This 66-residue minibinder is designed against an ADP-ribosyltransferase from Enterococcaceae, possibly just one domain of that protein.

Target: MNLPKTYNHSYISALKAYCFNQFRDINIILRYDIGDQEEFDKKTFDLYGKNASYTSNTQYNEFIYNIFLLDRMFENLSTNEELVVYRRFNPKFLPNIEIGQSKVDKGFVSTSLTENSLKRVLHSDINKCNSIAKIRVPKGTSCVSVGNDFYRKEDELLLNRGLEFILKNKQEDYYEFEIIKD

Starting design: MSKKYSRAQKLMDFIEEEAEKNGVEISDEDLKMFFLILMTNPDIDFEFLKKKVRKLIEEKKKEEKQ

Folding the sequences together gives this model.
């Protein structure tokens, strides 16, 4: 699945910005329901501090603009087949759920079509993302294929925000989810 | 963000429709400007914004004919 060529440059630019370096801040806004610049500044300081390499000088309203563009982009993008994707994540941010329970992720979710394409890193901050999620993506799920033109690997699938995930299985650091289709 | 966001969706629909009808492209900076005006002025008259969009598009049309 590819980004439709009929979308204007603004949608493409928002996707590129998200994929390059805005995904963290955008998902903070979404997952914590940040409503203004003051809340954004407080939350990012609490999470990463002023000197964290992930802190951005980009204003809250510019992130909101890019979220708005991404929402419009996703209105017309979905998979026409069932997919299985993989994601490395920090289990610190996983809500306490039992097998058979579900939770909505308010953020956009970057995934890979192959488990082997996940990067392994040796440093402690990156080691916090030491759990792997295997995710079944039903036909019709809102998502878009991204690749090198978006600073990502060719096998990356970006899932829309607001999807509901049910936990199907859990073994140590390996989780199996399924997206609940409407 | 939901009510202001809904009006932003309608404004974007209007901008895209008018730009297509008139064969012009609207820059990201102009789109962002209209978005920010709406988001920072929740009580602004929507028809006033539509008039501003039409004026911008007419100006873009004149520039392209030169």
């Amino acid at each position: 699945m590819n980004l439709p060529k009929t979308y204007n440059h603004s949608y493409i630019s928002a996707l590129k910005a998200y994929c390059f370096n805005q995904f963290r801040d955008i998902n903070i806004i979404l997952r914590y329901d940040i409503g203004d610049q003051e809340e954004f500044d407080k939350k990012t300081f609490d999470l990463y501090g002023k000197n964290a390499s992930y802190t951005s000088n980009t204003q809250y309203n510019e992130f909101i603009y890019n979220i708005f563009l991404l929402d419009r982009m996703f209105e017309n993008l979905s998979t026409n087949e069932e997919l299985v994707v993989y994601r490395r994540f920090n289990p610190k941010f996983l809500p306490n759920i039992e097998i058979g329970q579900s939770k909505v992720d308010k953020g956009f979710v970057s995934t890979s079509l192959t488990e082997n394409s996940l990067k392994r890193v040796l440093h402690s901050d990156i080691n916090k993302c030491n759990s792997i999620a295997k995710i079944r993506v039903p036909k019709g799920t809102s998502c878009v294929s991204v690749g090198n033109d978006f600073y990502r690997k060719e096998d990356e699938l970006l899932l829309n925000r607001g999807l509901e995930f049910i936990l199907k299985n859990k073994q140590e650091d390996y989780y199996e989810f399924e997206i609940i289709k409407d | 963000m939901s009510k202001k966001y809904s009006r932003a969706q309608k404004l974007m629909d209007f901008i895209e429709e008018e730009a297509e009808k008139n064969g012009v492209e609207i820059s990201d900076e102009d789109l962002k400007m209209f978005f920010l005006i709406l988001m920072t002025n929740p009580d602004i008259d929507f028809e006033f914004l539509k008039k501003k969009v039409r004026k911008l598009i007419e100006e873009k049309k004149k520039e392209e004919k030169q």

The binder meets the target with two helices. On the first, Y5, A8, Q9 and M12 gather around the target's F68, while D13 and E16 form salt bridges with its R72. On the second, D28, K32 and F35 lie against the target's Y65, and L36 reaches its N61.

All structures and binding effects here come from computational prediction, not measurement. Each mutant is built from and compared with the best design so far, called the reference.

## Mutant 1: positions 8, 31 and 35

Changing A to S at position 8, L to E at 31 and F to Y at 35 is predicted to be strongly deleterious. No reliable binding arrangement emerges. Binder A8 and F35 both lay against the target's F68, so added polarity there may be costly, but the three effects cannot be separated.

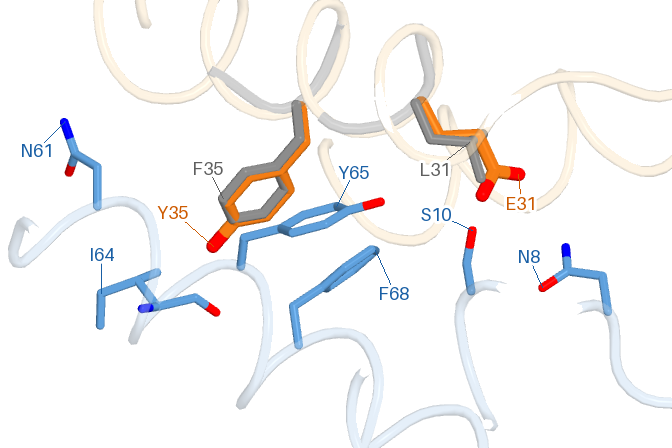
F35Y and L31E overlaid on the reference pose near target Y65 and F68, with old side chains gray, new ones orange and target residues blue. In every panel, a dashed line is a polar contact in that particular model; a bond that most other predictions lack is treated as absent in the text.

## Mutant 2: positions 9, 16 and 35

With Q to F at position 9, E to H at 16 and F to W at 35, the modelled interaction gets much weaker. The binder's placement becomes uncertain. Its Q9 and E16 both made polar contacts with the target's R72, which the new side chains are poorly suited to replace.

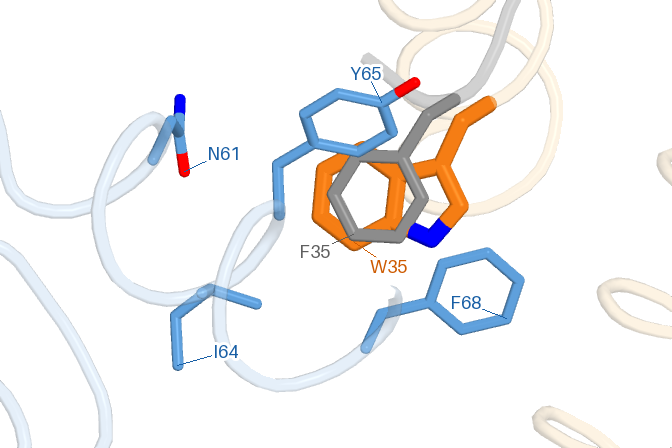
F35W beside target I64, Y65 and F68.

## Mutant 3: positions 8, 16 and 31

A to D at position 8, E to Q at 16 and L to F at 31 are together predicted to be highly deleterious. There is no dependable complex to inspect. Burying a charge against the target's F68, or removing one that pairs with its R72, could each contribute.

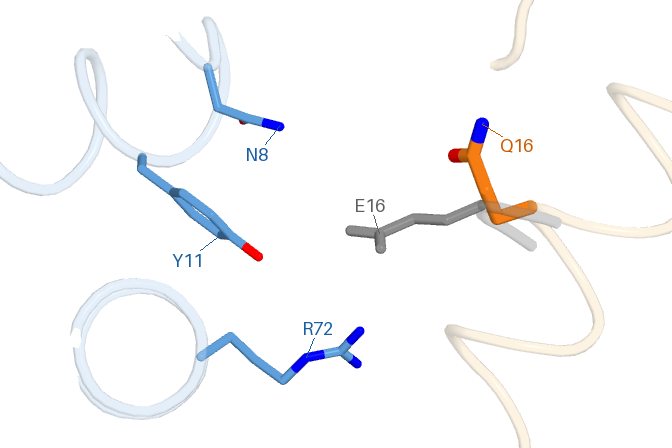
E16Q with target N8, Y11 and R72.

## Mutant 4: position 35

F to W at position 35, on its own, weakens the modelled interaction. Tryptophan still covers the target's I64, Y65 and F68. However, binder D28 leaves target Y65 and hydrogen bonds to H9, and binder L36 loses target N61. The larger ring seems to disturb how the second helix sits.

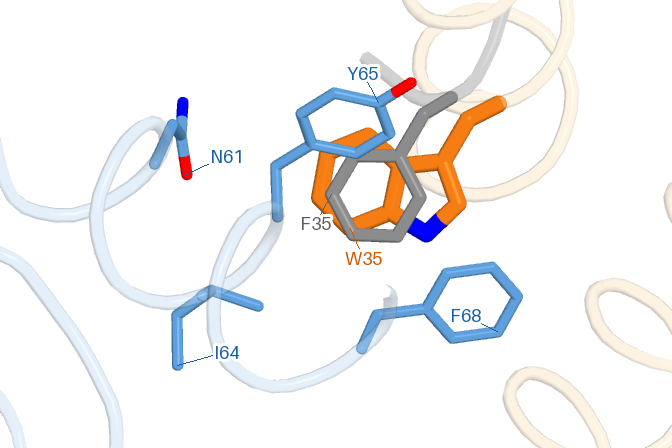
F35W among target N61, I64, Y65 and F68.

## Mutant 5: position 5

Y to Q at position 5 is predicted to be deleterious. The tyrosine rested against the target's F68 and hydrogen bonded to its D71, whereas glutamine holds on to nothing consistently. The binder shifts, its Q9 gaining a hydrogen bond to target E75 and its D28 losing target Y65. The tyrosine probably anchors this end of the helix.

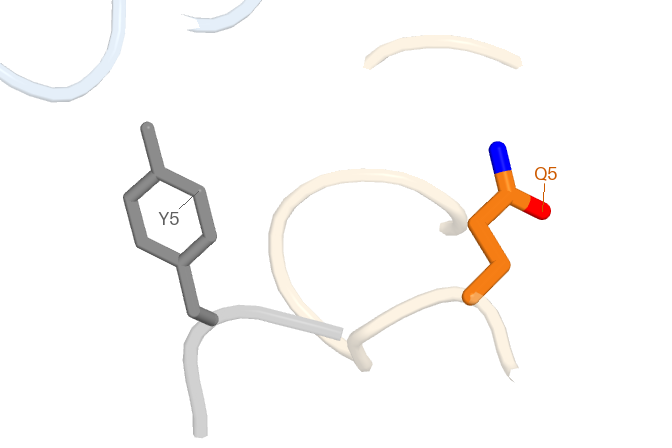
Y5Q, with the old binder overlaid on the new pose and no target residue near enough to draw.

## Mutant 6: position 12

With M to F at position 12, the modelled interaction gets much stronger. Phenylalanine keeps methionine's contacts with the target's F68 and R72 and also reaches its Y65. A rigid, nonpolar ring likely fills this aromatic patch better, outweighing a lost hydrogen bond between binder D28 and target S10. This becomes the reference.

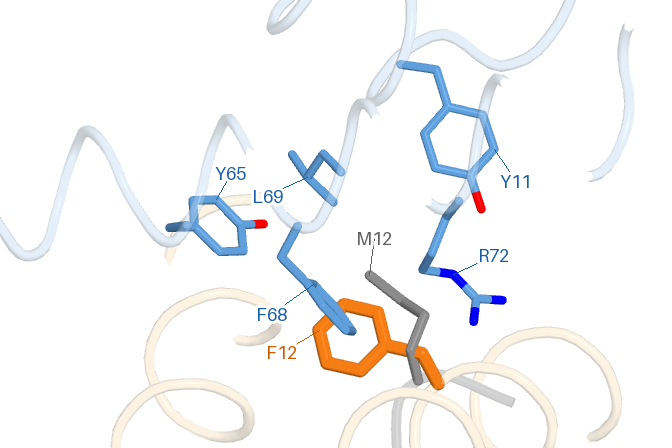
M12F among target Y65, F68, L69 and R72.

## Mutant 7: positions 5, 12 and 16

Combining Y to Q at position 5, F to D at 12 and E to D at 16 is predicted to be severely deleterious. The binder finds no convincing position. It has lost two rings that touched the target's F68, and the acid that reached R72 is shorter.

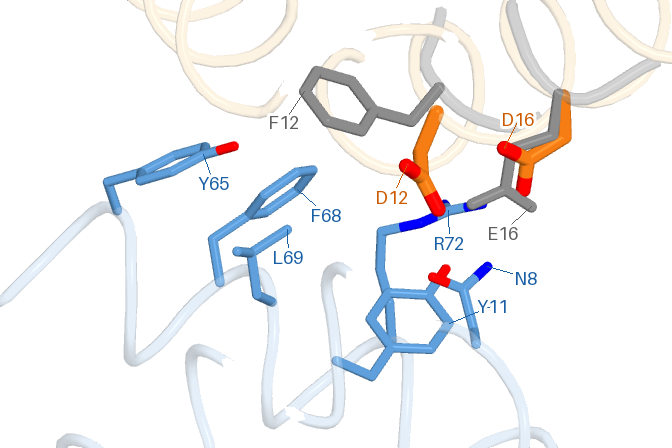
F12D and E16D overlaid on the reference pose near target Y11, F68 and R72.

## Mutant 8: positions 10 and 28

K to R at position 10 with D to N at 28 is predicted to be beneficial. Neither residue at binder position 10 consistently touches the target. N28 keeps aspartate's contacts with target Y65 and adds a hydrogen bond and close contact with S10, while binder E16 now meets target Y7. An amide, able to donate and accept hydrogen bonds, may suit these hydroxyls, though it is not tested alone. Both mutations enter the reference.

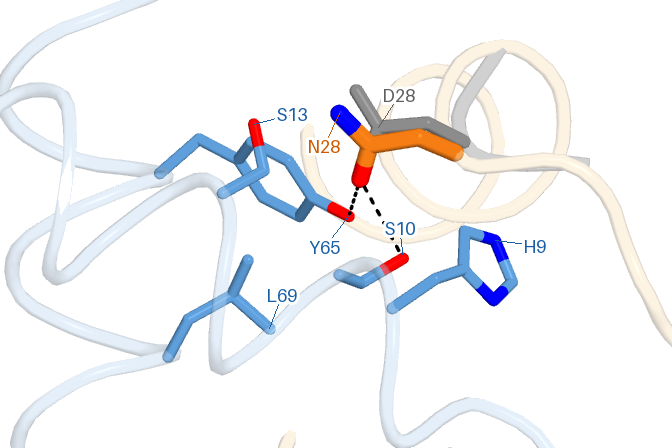
D28N with target H9, S10 and Y65.

## Mutant 9: position 12

F to E at position 12 makes the modelled interaction far weaker. No trustworthy arrangement remains. The binder's ring lay against the target's Y65, F68 and R72. Even with that arginine nearby, a carboxylate appears a poor substitute for nonpolar surface.

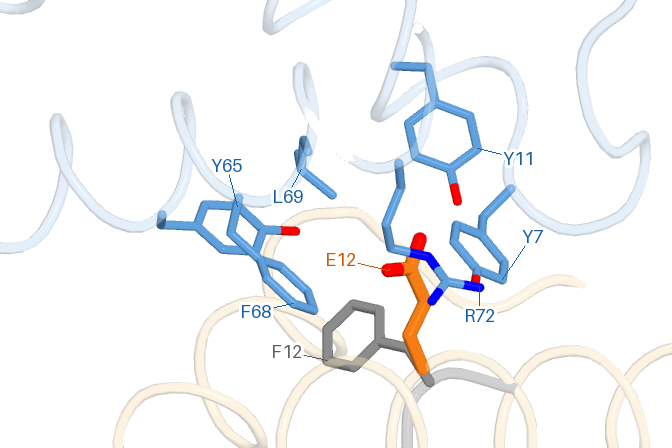
F12E overlaid on the reference pose near target Y65, F68 and R72.

## Mutant 10: positions 12 and 31

F to Y at position 12 plus L to R at 31 is predicted to be strongly deleterious. Binder Y12 keeps the target's F68 and R72 but trades Y65 for L69. Binder R31 only grazes the surface, and positions 12, 16 and 31 all lose target Y7. The added hydroxyl, the new charge or both could be responsible.

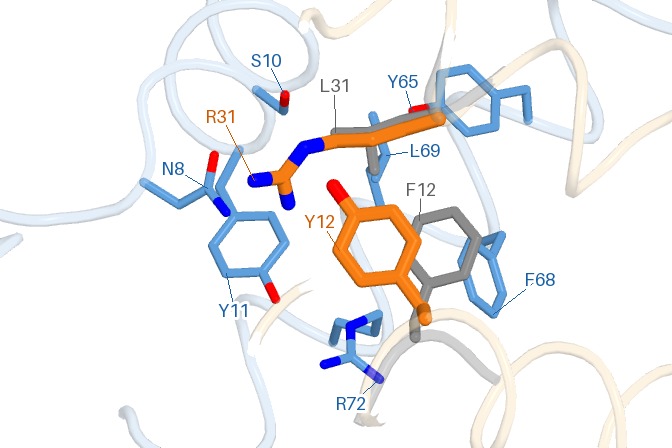
F12Y and L31R near target S10, Y65, F68 and R72.

## Mutant 11: position 31

After L to V at position 31, the modelled interaction is much weaker. Valine touches the target's Y65 instead of its Y7. Farther away, binder Y5 loses its hydrogen bond to target D71, and binder Q9 its backbone hydrogen bond to R72. Leucine's length and shape may help hold both helices in place.

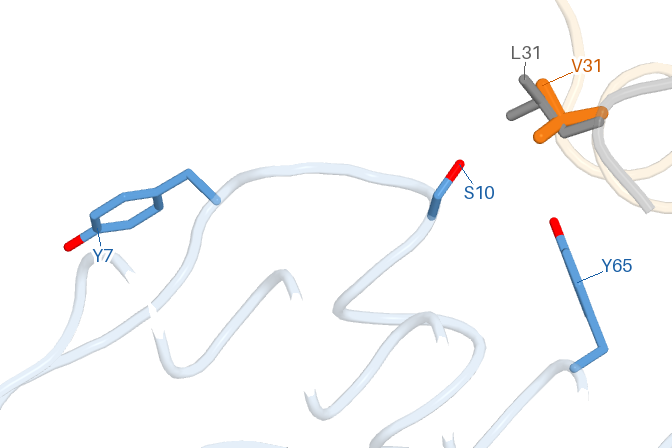
L31V with target Y7, S10 and Y65.

## Mutant 12: position 35

F to R at position 35 is predicted to be highly deleterious. The complex can no longer be placed reliably. A flexible, charged side chain presumably fits badly where the binder's ring covered the target's I64, Y65 and F68.

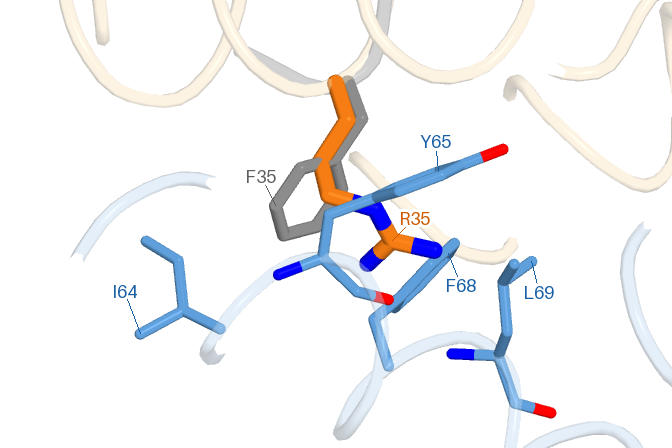
F35R overlaid on the reference pose near target I64, Y65 and F68.

## Mutant 13: positions 9 and 25

Q to D at position 9 with E to Q at 25 is predicted to be about neutral. Binder D9 forms a salt bridge with the target's R72, but loses F68 and sits near the like-charged E75. Binder Q25 hydrogen bonds to the backbone of target K5 and T6, while binder Y5 loses its bond to D71. Gains and losses may cancel, and the reference stays.

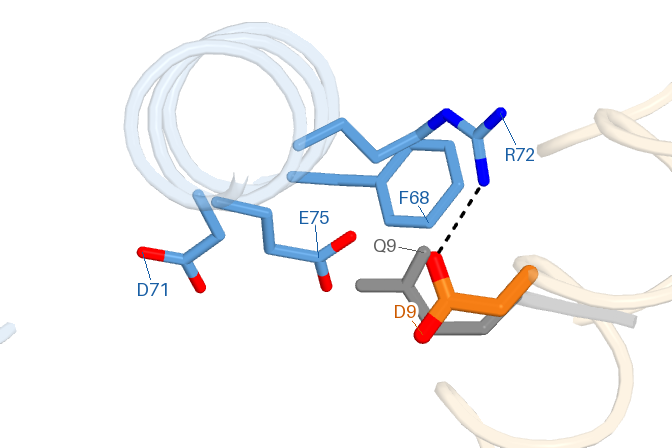
Q9D with target F68, D71, R72 and E75.

## Mutant 14: positions 12, 16 and 35

With F to L at position 12, E to D at 16 and F to W at 35, the modelled interaction weakens sharply. Binder L12 no longer reaches the target's Y65 or Y7, and D16 loses the R72 salt bridge. Binder W35 keeps the same partners, though it was unfavorable alone in an earlier reference.

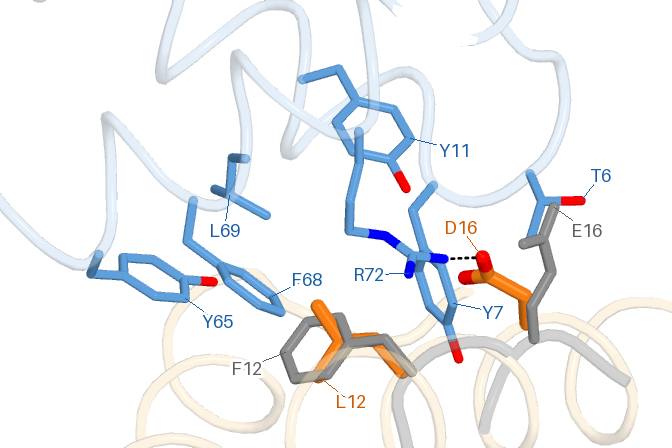
E16D and F12L near target Y7, Y65, F68 and R72.

## Mutant 15: positions 9, 36 and 56

Q to M at position 9, L to F at 36 and L to V at 56 are jointly predicted to be beneficial. Binder M9 gives up a side-chain hydrogen bond to the target's R72 but lies along F68, D71 and R72. Binder F36 adds target Y65 to its N61 contact, while position 56 still has no lasting target contact. The binder's loop residues E25 and I26 also engage target N8. Broader nonpolar contact may explain the gain, and all three mutations join the reference.

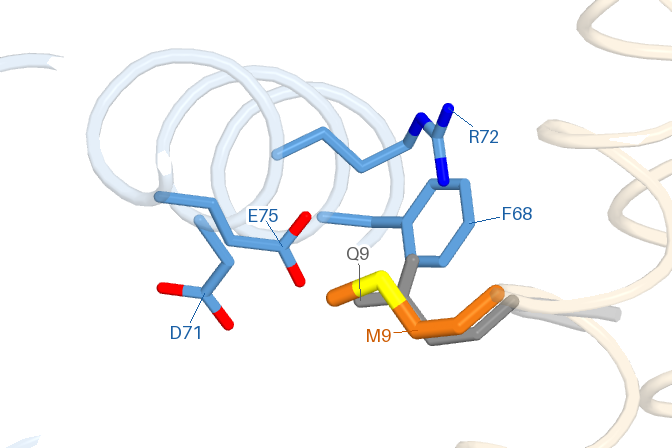
Q9M with target F68, D71, R72 and E75.

## Mutant 16: positions 13, 16 and 25

D to G at position 13, E to F at 16 and E to T at 25 make the modelled interaction much weaker. Both salt bridges to the target's R72 vanish, although binder F16 still touches it. Binder T25 merely brushes target H9, and binder I26 and N28 lose target N8 and S10 respectively. Glycine may also loosen the helix.

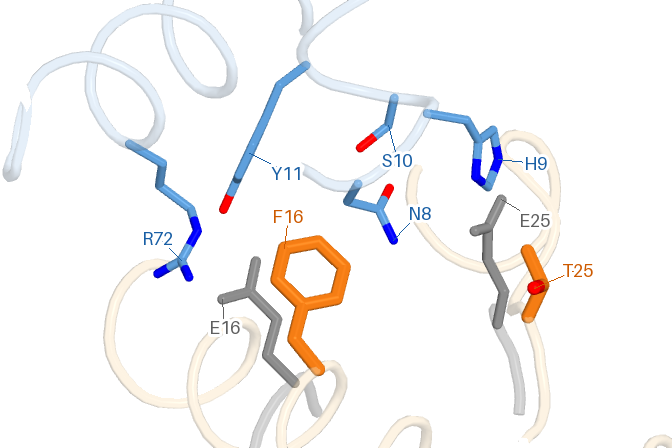
E16F and E25T near target N8, H9, Y11 and R72.

## What the target wants

The best design is mutant 15, carrying Q9M, K10R, M12F, D28N, L36F and L56V. Its interface is confidently modelled, and its predicted binding is much stronger than the starting design's.

Final design: MSKKYSRAMRLFDFIEEEAEKNGVEISNEDLKMFFFILMTNPDIDFEFLKKKVRKVIEEKKKEEKQ

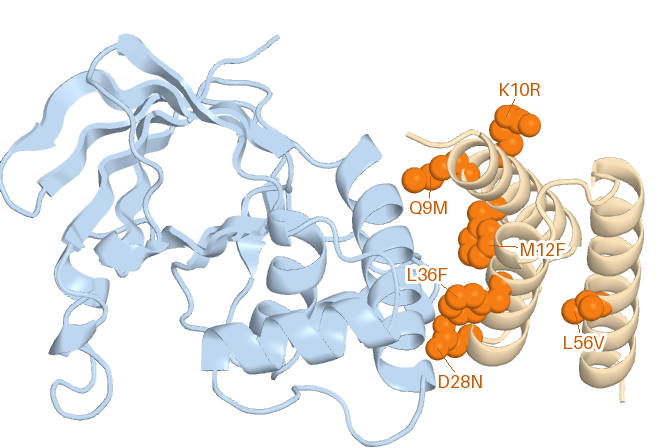
The final complex, with the target pale blue, the binder pale orange and side chains that differ from the start as orange spheres.

The predictions favor nonpolar cover over the target's I64, Y65 and F68. Phenylalanine at binder positions 12 and 35, tyrosine at 5 and leucine at 31 have the clearest support, each outperforming a single substitution. Binder A8, M9 and F36 extend that surface, though their roles are not isolated.

Around this patch, the predictions favor polar partners: binder D13 and E16 for the target's R72, N28 for its S10 and Y65, and the loop at 25 and 26 for its N8 and H9. Every mutant that replaces E16 scores much worse, but always with other mutations present.

The changes the predictions most clearly disfavor are glutamate at binder position 12, arginine or the bulkier tryptophan at 35, valine at 31 and glutamine at 5.